Biochemist: Which surface of the target, the regulatory protein RecX from Actinomadura, does this nanobody cover?

Target: MSSGGEAPGGEAPGGEALGGKSSGGETPGTKASGGVGAAGTEAAAREHCLRLLTSAPRTRAQLADALRRKSVPDDVADRVLDRLTAAGLIDDEAFAQAWVQSRHAGRGLAKRALAAELRRRGVADETVNDAVDALDPEQEEHTARALVDRKLRSTRGADPTKRMRRLVGMLARKGYSPALSYRLVKEALAEEGTDPESLPEPPPPAD

Starting nanobody: EVQLVESGGGVVQPGGSLRLSCVASRITVSGRLMAWYRQTPGNQRDWLATIYGNGFTLYADSVKGRFTVSRDNAKNTVYLQMNSLRPEDTALYYCRDVLGDYWGQGTLVTVSS

This is the structural model for those sequences.
């Protein structure tokens, strides 16, 4: 049936999302830790990660940052994260794929914005690119058109130049290219009867 | 004591569907990190799907698009809906309360022509 990461509307994955996989062995590391053995520190770190994962999926980097904030030595953190990955509880590929689907459907984000969000969450470039490349450019254009059509009503009453700038600005914030944004907005205003020759030219590309 | 009891396994033809249930006692499944795994003889348990406290779900590539995990808090039950079943899905299926590290005893699914 349906589940989280659902159809469009509402919310992206609550908070931050995640995934999991892979197996791991244990190797005691040398540490500077003072009162707690490697096994005790590792168990506490694992429990902390599981508590964070209970509410929502997380990327490996998000959990690594959380363990660093708890002063977990890097070698212990890596062993814990490797084991959680082995168990399927961390999976950056699954996270990225679910993020792209949820945020494009729910917020209309284009590939550039989706990629930036995933990179900020520490997903590796190859995994980000694979996830955003699954978006069909025709699907992106259809989503952008739907966003414009929905927003047209809220700009009623403003002059056409102001309407165009507001609508193009909205698409720009969602990561759509200037060329696509200007074309779609110009077409939408023309469908309402606005003379396309009366609208401002797109600004030239910046360096 | 915490118990997770899986049911709904059985024999099904390729392309068929089954719905597995995991009924919990002594814990509530609401807001919990719950997961499904499967195991074939001689192999380690493979992760299949996770449902998070906020309702978000993630799936292993091998089952994505075919399996769906869900939860019914009123019945204290987690489900695994399995569609388009293949012979390689034949396995013993386990439900897990991940934080508590509790496992069910498993339910057998056999996919054969």
């Amino acid at each position: 049936m349906s589940s989280g990461g659902e159809a469009p509307g509402g919310e992206a994955p609550g908070g931050e999302a995640l995934g999991g996989k892979s197996s791991g062995g244990e190797t005691p590391g040398t540490k500077a830790s003072g009162g707690v053995g490697a096994a005790g520190t590792e168990a506490a770190a694992r429990e902390h990660c599981l508590r964070l994962l209970t509410s929502a999926p997380r990327t490996r980097a998000q959990l690594a940052d959380a363990l660093r904030r708890k002063s977990v030595p890097d070698d212990v953190a890596d062993r814990v994260l490797d084991r959680l990955t082995a168990a399927g509880l961390i999976d950056d590929e699954a996270f990225a794929q679910a993020w792209v689907q949820s945020r494009h459907a729910g917020r209309g984000l284009a590939k550039r914005a989706l990629a930036a969000e995933l990179r900020r969450r520490g997903v590796a470039d190859e995994t980000v690119n694979d996830a955003v490349d699954a978006l069909d450019p025709e699907q992106e254009e259809h989503t952008a058109r739907a966003l414009v059509d929905r927003k047209l009503r809220s700009t009623r009453g403003a002059d056409p130049t102001k309407r165009m700038r507001r609508l193009v600005g909205m698409l720009a914030r969602k990561g759509y290219s200037p060329a696509l944004s200007y074309r779609l907005v110009k077409e939408a205003l023309a469908e309402e009867g606005t003379d396309p020759e009366s609208l401002p030219e797109p600004p030239p590309p910046a360096d | 004591e915490v118990q997770l009891v899986e049911s709904g396994g059985g024999v099904v033809q390729p392309g068929g569907s089954l719905r597995l249930s995991c009924v919990a006692s002594r814990i509530t499944v609401s807001g919990r990190l719950m997961a499904w795994y499967r195991q074939t003889p001689g192999n380690q348990r493979d992760w299949l799907a996770t449902i998070y406290g906020n309702g978000f779900t993630l799936y292993a590539d091998s089952v994505k698009g075919r399996f769906t995990v869900s939860r019914d808090n009123a019945k204290n039950t987690v489900y695994l809906q399995m569609n388009s079943l293949r012979p390689e899905d034949t396995a013993l299926y386990y439900c897990r309360d991940v934080l508590g590290d509790y496992w069910g005893q498993g339910t057998l699914v056999t996919v054969s022509s």

Structural biologist: It covers two neighboring stretches of helix and loop, roughly target R46 to P57 and A86 to A94, which offer nonpolar side chains and exposed backbone. Numbering is sequential along each chain, not an antibody scheme. The structures and every effect on binding are computed predictions, not measurements.

Biochemist: Binder Y52, in CDR2, rests against target L53, A56 and P57. What does Y52->F do?

Structural biologist: It is predicted to bind far better and becomes the running best. The pose shifts, but the ring keeps the same partners. Shedding the hydroxyl may suit this nonpolar patch, though the contacts don't explain so large a gain.

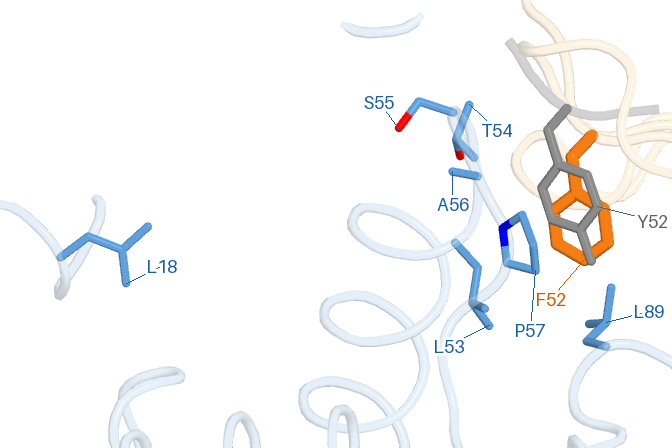
Y52->F near target L53, A56 and P57, with the old side chain gray, the new one orange and target residues blue. Only one of the repeated predictions is pictured each time, with dashes for its possible hydrogen bonds; some don't hold up in repeat predictions, and the text doesn't count them.

Biochemist: And N54->K/L99->I? Binder N54 touches target S55 and A56, with a backbone-to-backbone hydrogen bond to S55, while L99 in CDR3 meets target L50.

Structural biologist: The calculation strongly disfavors the pair, and no reliable pose emerges. Added charge or altered branching could be responsible.

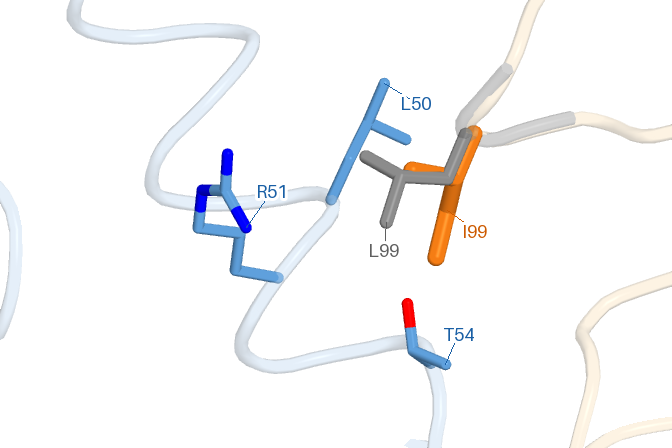
L99->I beside target L50, R51 and T54.

Biochemist: In CDR1, L33 contacts target L53, T54 and L89, and binder T50 hydrogen-bonds to the backbone of target G88. What about L33->N/T50->H?

Structural biologist: The predicted effect is strongly negative, with the binder's placement uncertain. Asparagine may weaken nonpolar packing, or histidine may crowd the target backbone.

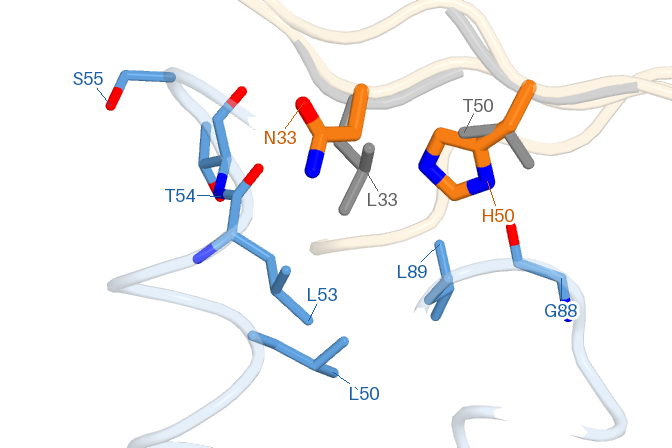
L33->N/T50->H near target L53, T54, G88 and L89.

Biochemist: How does F52->L fare, replacing the ring against target L53, A56 and P57?

Structural biologist: It is predicted to bind far worse. There is no dependable pose, but since leucine is also nonpolar, I infer that the ring's size and flatness matter.

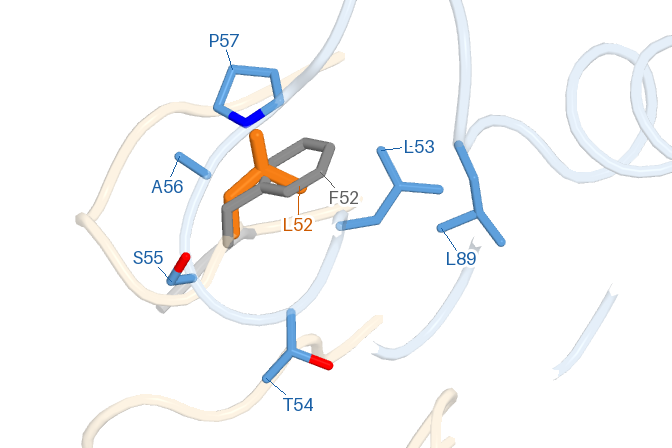
F52->L beside target L53, A56 and P57.

Biochemist: F52->K/F56->S changes that ring and binder F56, which lies against target P57 and A98. What happens?

Structural biologist: This is predicted to be severely damaging, and the binder cannot be placed with confidence. Trading both rings for polar groups probably removes useful packing, though their shares can't be separated.

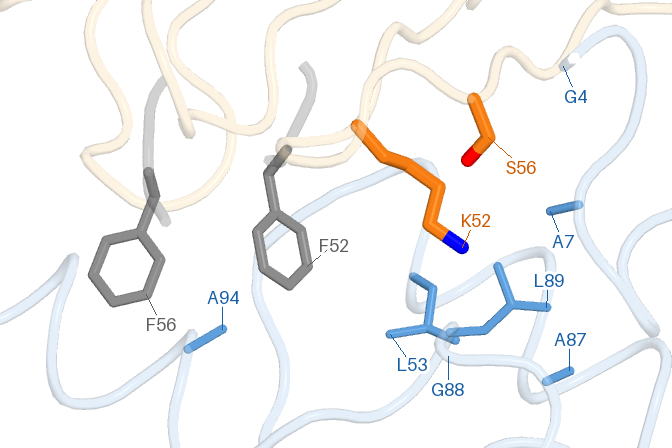
F52->K/F56->S with target residues including L53, L89 and A94.

Biochemist: What of F56->A/L58->N? Besides F56, it replaces the CDR2 leucine touching target D91.

Structural biologist: The calculation favors it, so both substitutions join F52 in the running best. In a different pose, binder A56 still touches target P57, and N58 hydrogen-bonds to the backbone of target G88. An amide may suit this polar edge better than leucine, but neither substitution is tested alone.

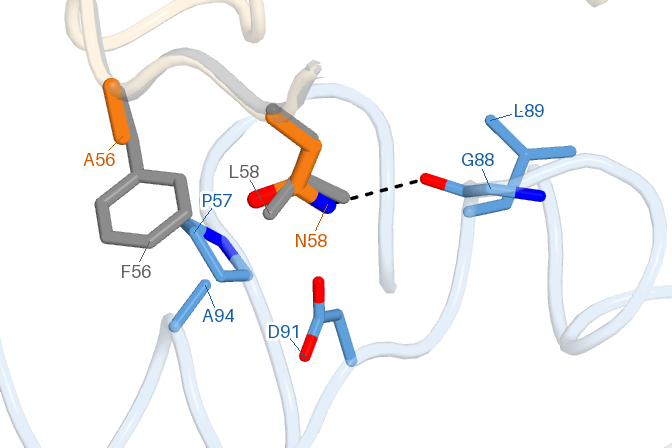
F56->A/L58->N near target P57, G88 and D91.

Biochemist: L33->W/N58->W replaces that amide and the leucine against target L53, T54 and L89. How does it compare?

Structural biologist: It is predicted to bind much worse, and yields no trustworthy pose. Tryptophan may be too bulky at either site.

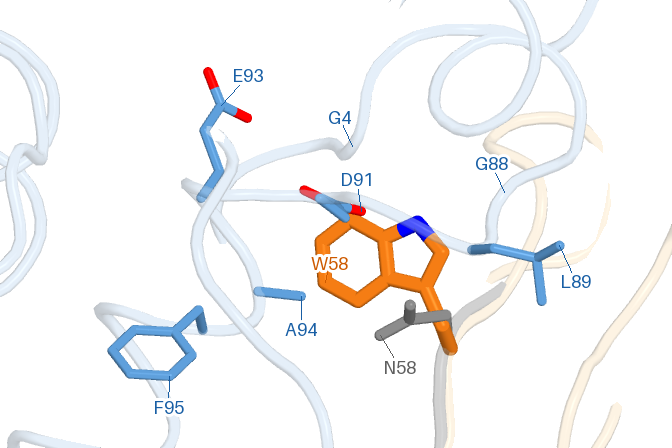
N58->W near target G88, D91 and A94.

Biochemist: Binder F52 still meets target L53, A56 and P57, and L99 now touches target L50 and R51. What does F52->I/L99->V do?

Structural biologist: Its predicted effect is sharply negative, leaving the pose unresolved. Both replacements are smaller and branch near the backbone, so they may fail to reach their partners.

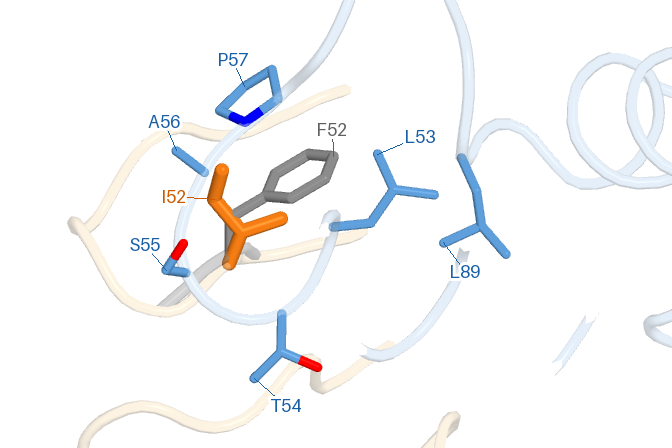
F52->I beside target L53, A56 and P57.

Biochemist: And F52->Y/V98->P? It restores the ring's hydroxyl and changes a CDR3 valine that only grazes target L50 and L89.

Structural biologist: This variant is predicted to be advantageous and becomes the running best. The pose shifts, and Y52 keeps the ring's contacts while hydrogen-bonding to the backbone of target L89. Binder P98 rests on that leucine, and its backbone accepts a hydrogen bond from target R46.

Binder Y37 and T50 gain hydrogen bonds to the backbone of target A87 and G88, respectively, and N58 gains one to target D91, while L33 loses target T54. Proline may stiffen CDR3, and the hydroxyl now has a partner, but either substitution could carry the gain.

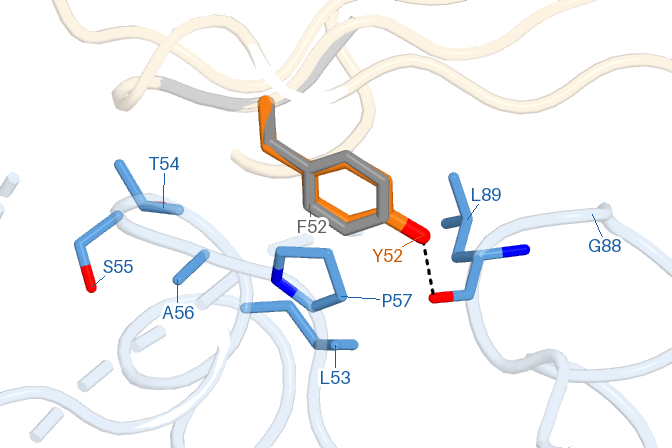
F52->Y near target L53, A56, P57 and L89.

Biochemist: Binder T50 bonds to the backbone of target G88, whereas binder G55 has no lasting contact. What about T50->I/G55->L?

Structural biologist: The pair is predicted to be tolerated, with about equal binding, so the running best stands. In a shifted pose, I50 lies against target G88 and L89, and L55 finds no steady partner. Binder W47 and N58 gain hydrogen bonds to the backbone of target A86 and G88, and L99 reaches target R51, but Y37 loses its bond to target A87. These changes may cancel out.

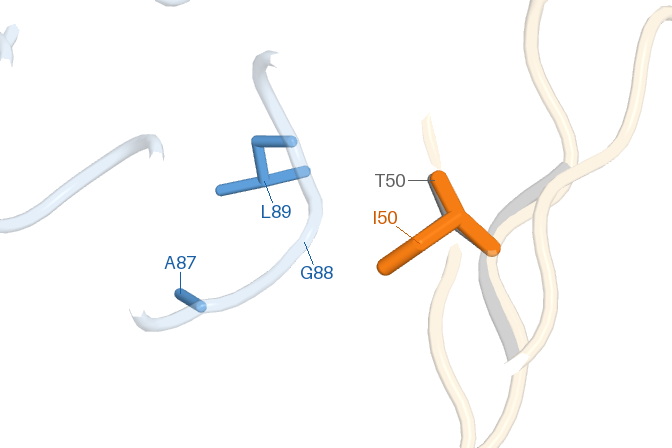
T50->I beside target A87, G88 and L89.

Biochemist: N54->L/N58->K replaces the asparagine against target S55 and A56 and the one bonded to target D91. The result?

Structural biologist: It is heavily disfavored by the calculation. The pose shifts, and L54 keeps the backbone bond to target S55 but loses target A56. Binder K58 touches target D91 and A94 and bonds to the backbone of target G88, which T50 releases. Despite its opposite charge, lysine makes no hydrogen bond to target D91, a loss that may contribute.

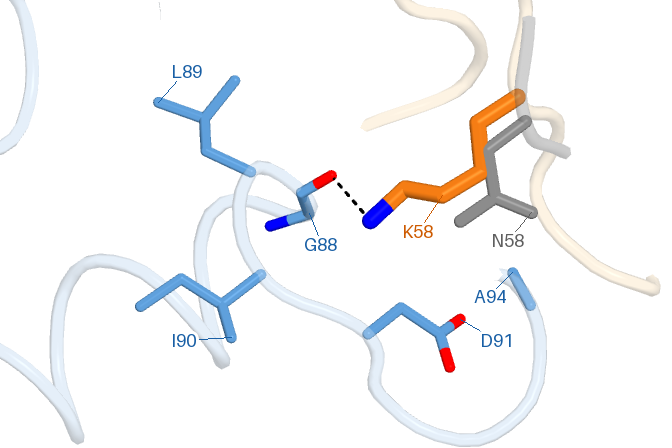
N58->K near target G88, D91 and A94.

Biochemist: What about Y102->F, at a CDR3 position without a persistent target contact?

Structural biologist: The predicted effect is neutral, and it isn't kept. The pose shifts and L99 picks up target R51, but F102 remains unengaged, so the hydroxyl probably matters little.

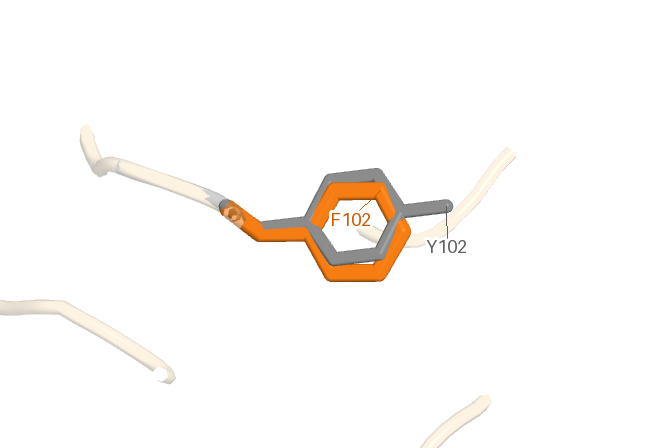
Y102->F, with no target residue close enough to draw.

Biochemist: Binder L33 now leans on target L89 alone. How does L33->S do?

Structural biologist: It is predicted to bind far worse, even though serine hydrogen-bonds to the backbone of target L53 and T54. Those bonds apparently cannot replace nonpolar packing, perhaps because the polar groups must give up water to form them.

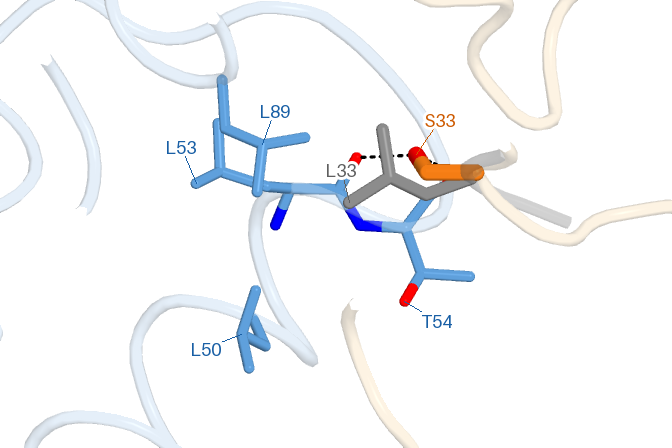
L33->S near target L53, T54 and L89.

Biochemist: And D101->N? That CDR3 aspartate has no consistent partner on the target.

Structural biologist: Predicted binding is about the same, so the running best keeps D101. The pose shifts, but asparagine finds no partner either, suggesting that this charge is unimportant to the interface.

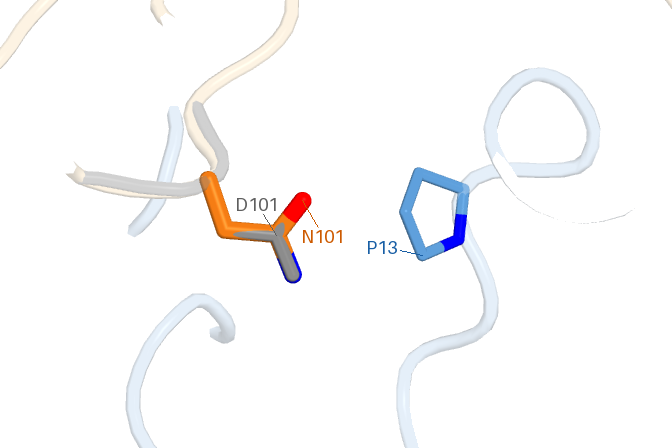
D101->N with target P13.

Biochemist: What does N58->R do in place of the amide bonded to target D91?

Structural biologist: It is predicted to bind worse. In a shifted pose, arginine lies against target P57 and A94 instead. It may be too long to bond where asparagine does.

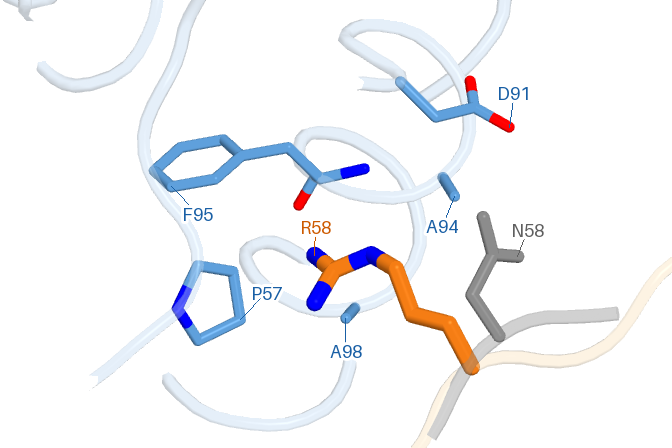
N58->R near target P57, D91 and A94.

Biochemist: Binder Y52 covers target L53, A56 and P57 and bonds to target L89, while P98 engages target R46 and L89. What about Y52->L/P98->L?

Structural biologist: This is predicted to be highly damaging, with no credible pose. The result fits the other losses of the ring, though removing proline may also count.

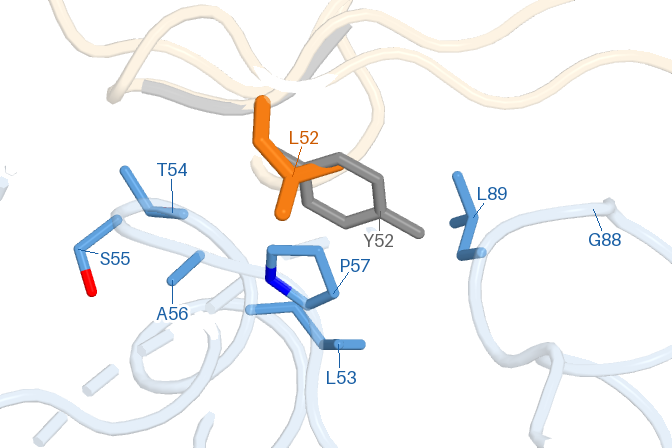
Y52->L near target L53, A56, P57 and L89.

Biochemist: Which design is best overall?

Structural biologist: The one carrying F56->A/L58->N/V98->P, with position 52 back at tyrosine. It is predicted to bind far better than the start, and its interface is modelled with confidence.

Final nanobody: EVQLVESGGGVVQPGGSLRLSCVASRITVSGRLMAWYRQTPGNQRDWLATIYGNGATNYADSVKGRFTVSRDNAKNTVYLQMNSLRPEDTALYYCRDPLGDYWGQGTLVTVSS

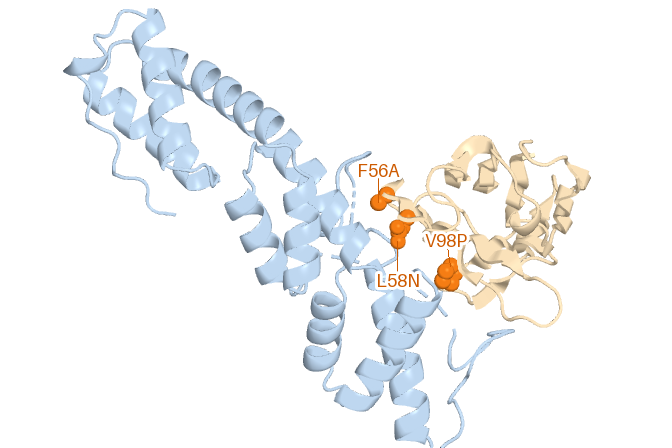
The final complex, with the target pale blue, the binder pale orange and side chains that differ from the start as orange spheres.

Biochemist: So what does this target want from a binder?

Structural biologist: The predictions favor an aromatic ring at binder position 52 over target L53, A56 and P57, leucine at binder 33 against target L89, and asparagine at binder 58 beside target D91. Binder A56 and P98 belong to favored pairs, without individual proof. Around them, binder G53 and N54 pair backbones with target T54 and S55, framework Y37 and W47 meet target A87 and G88, and binder L99 covers target L50.

Binder positions 55, 101 and 102 appear permissive, and 50 accepts isoleucine in the pair tried. The predictions argue against losing the ring at 52, putting a small polar residue at 33, or placing a long, positively charged side chain at 58.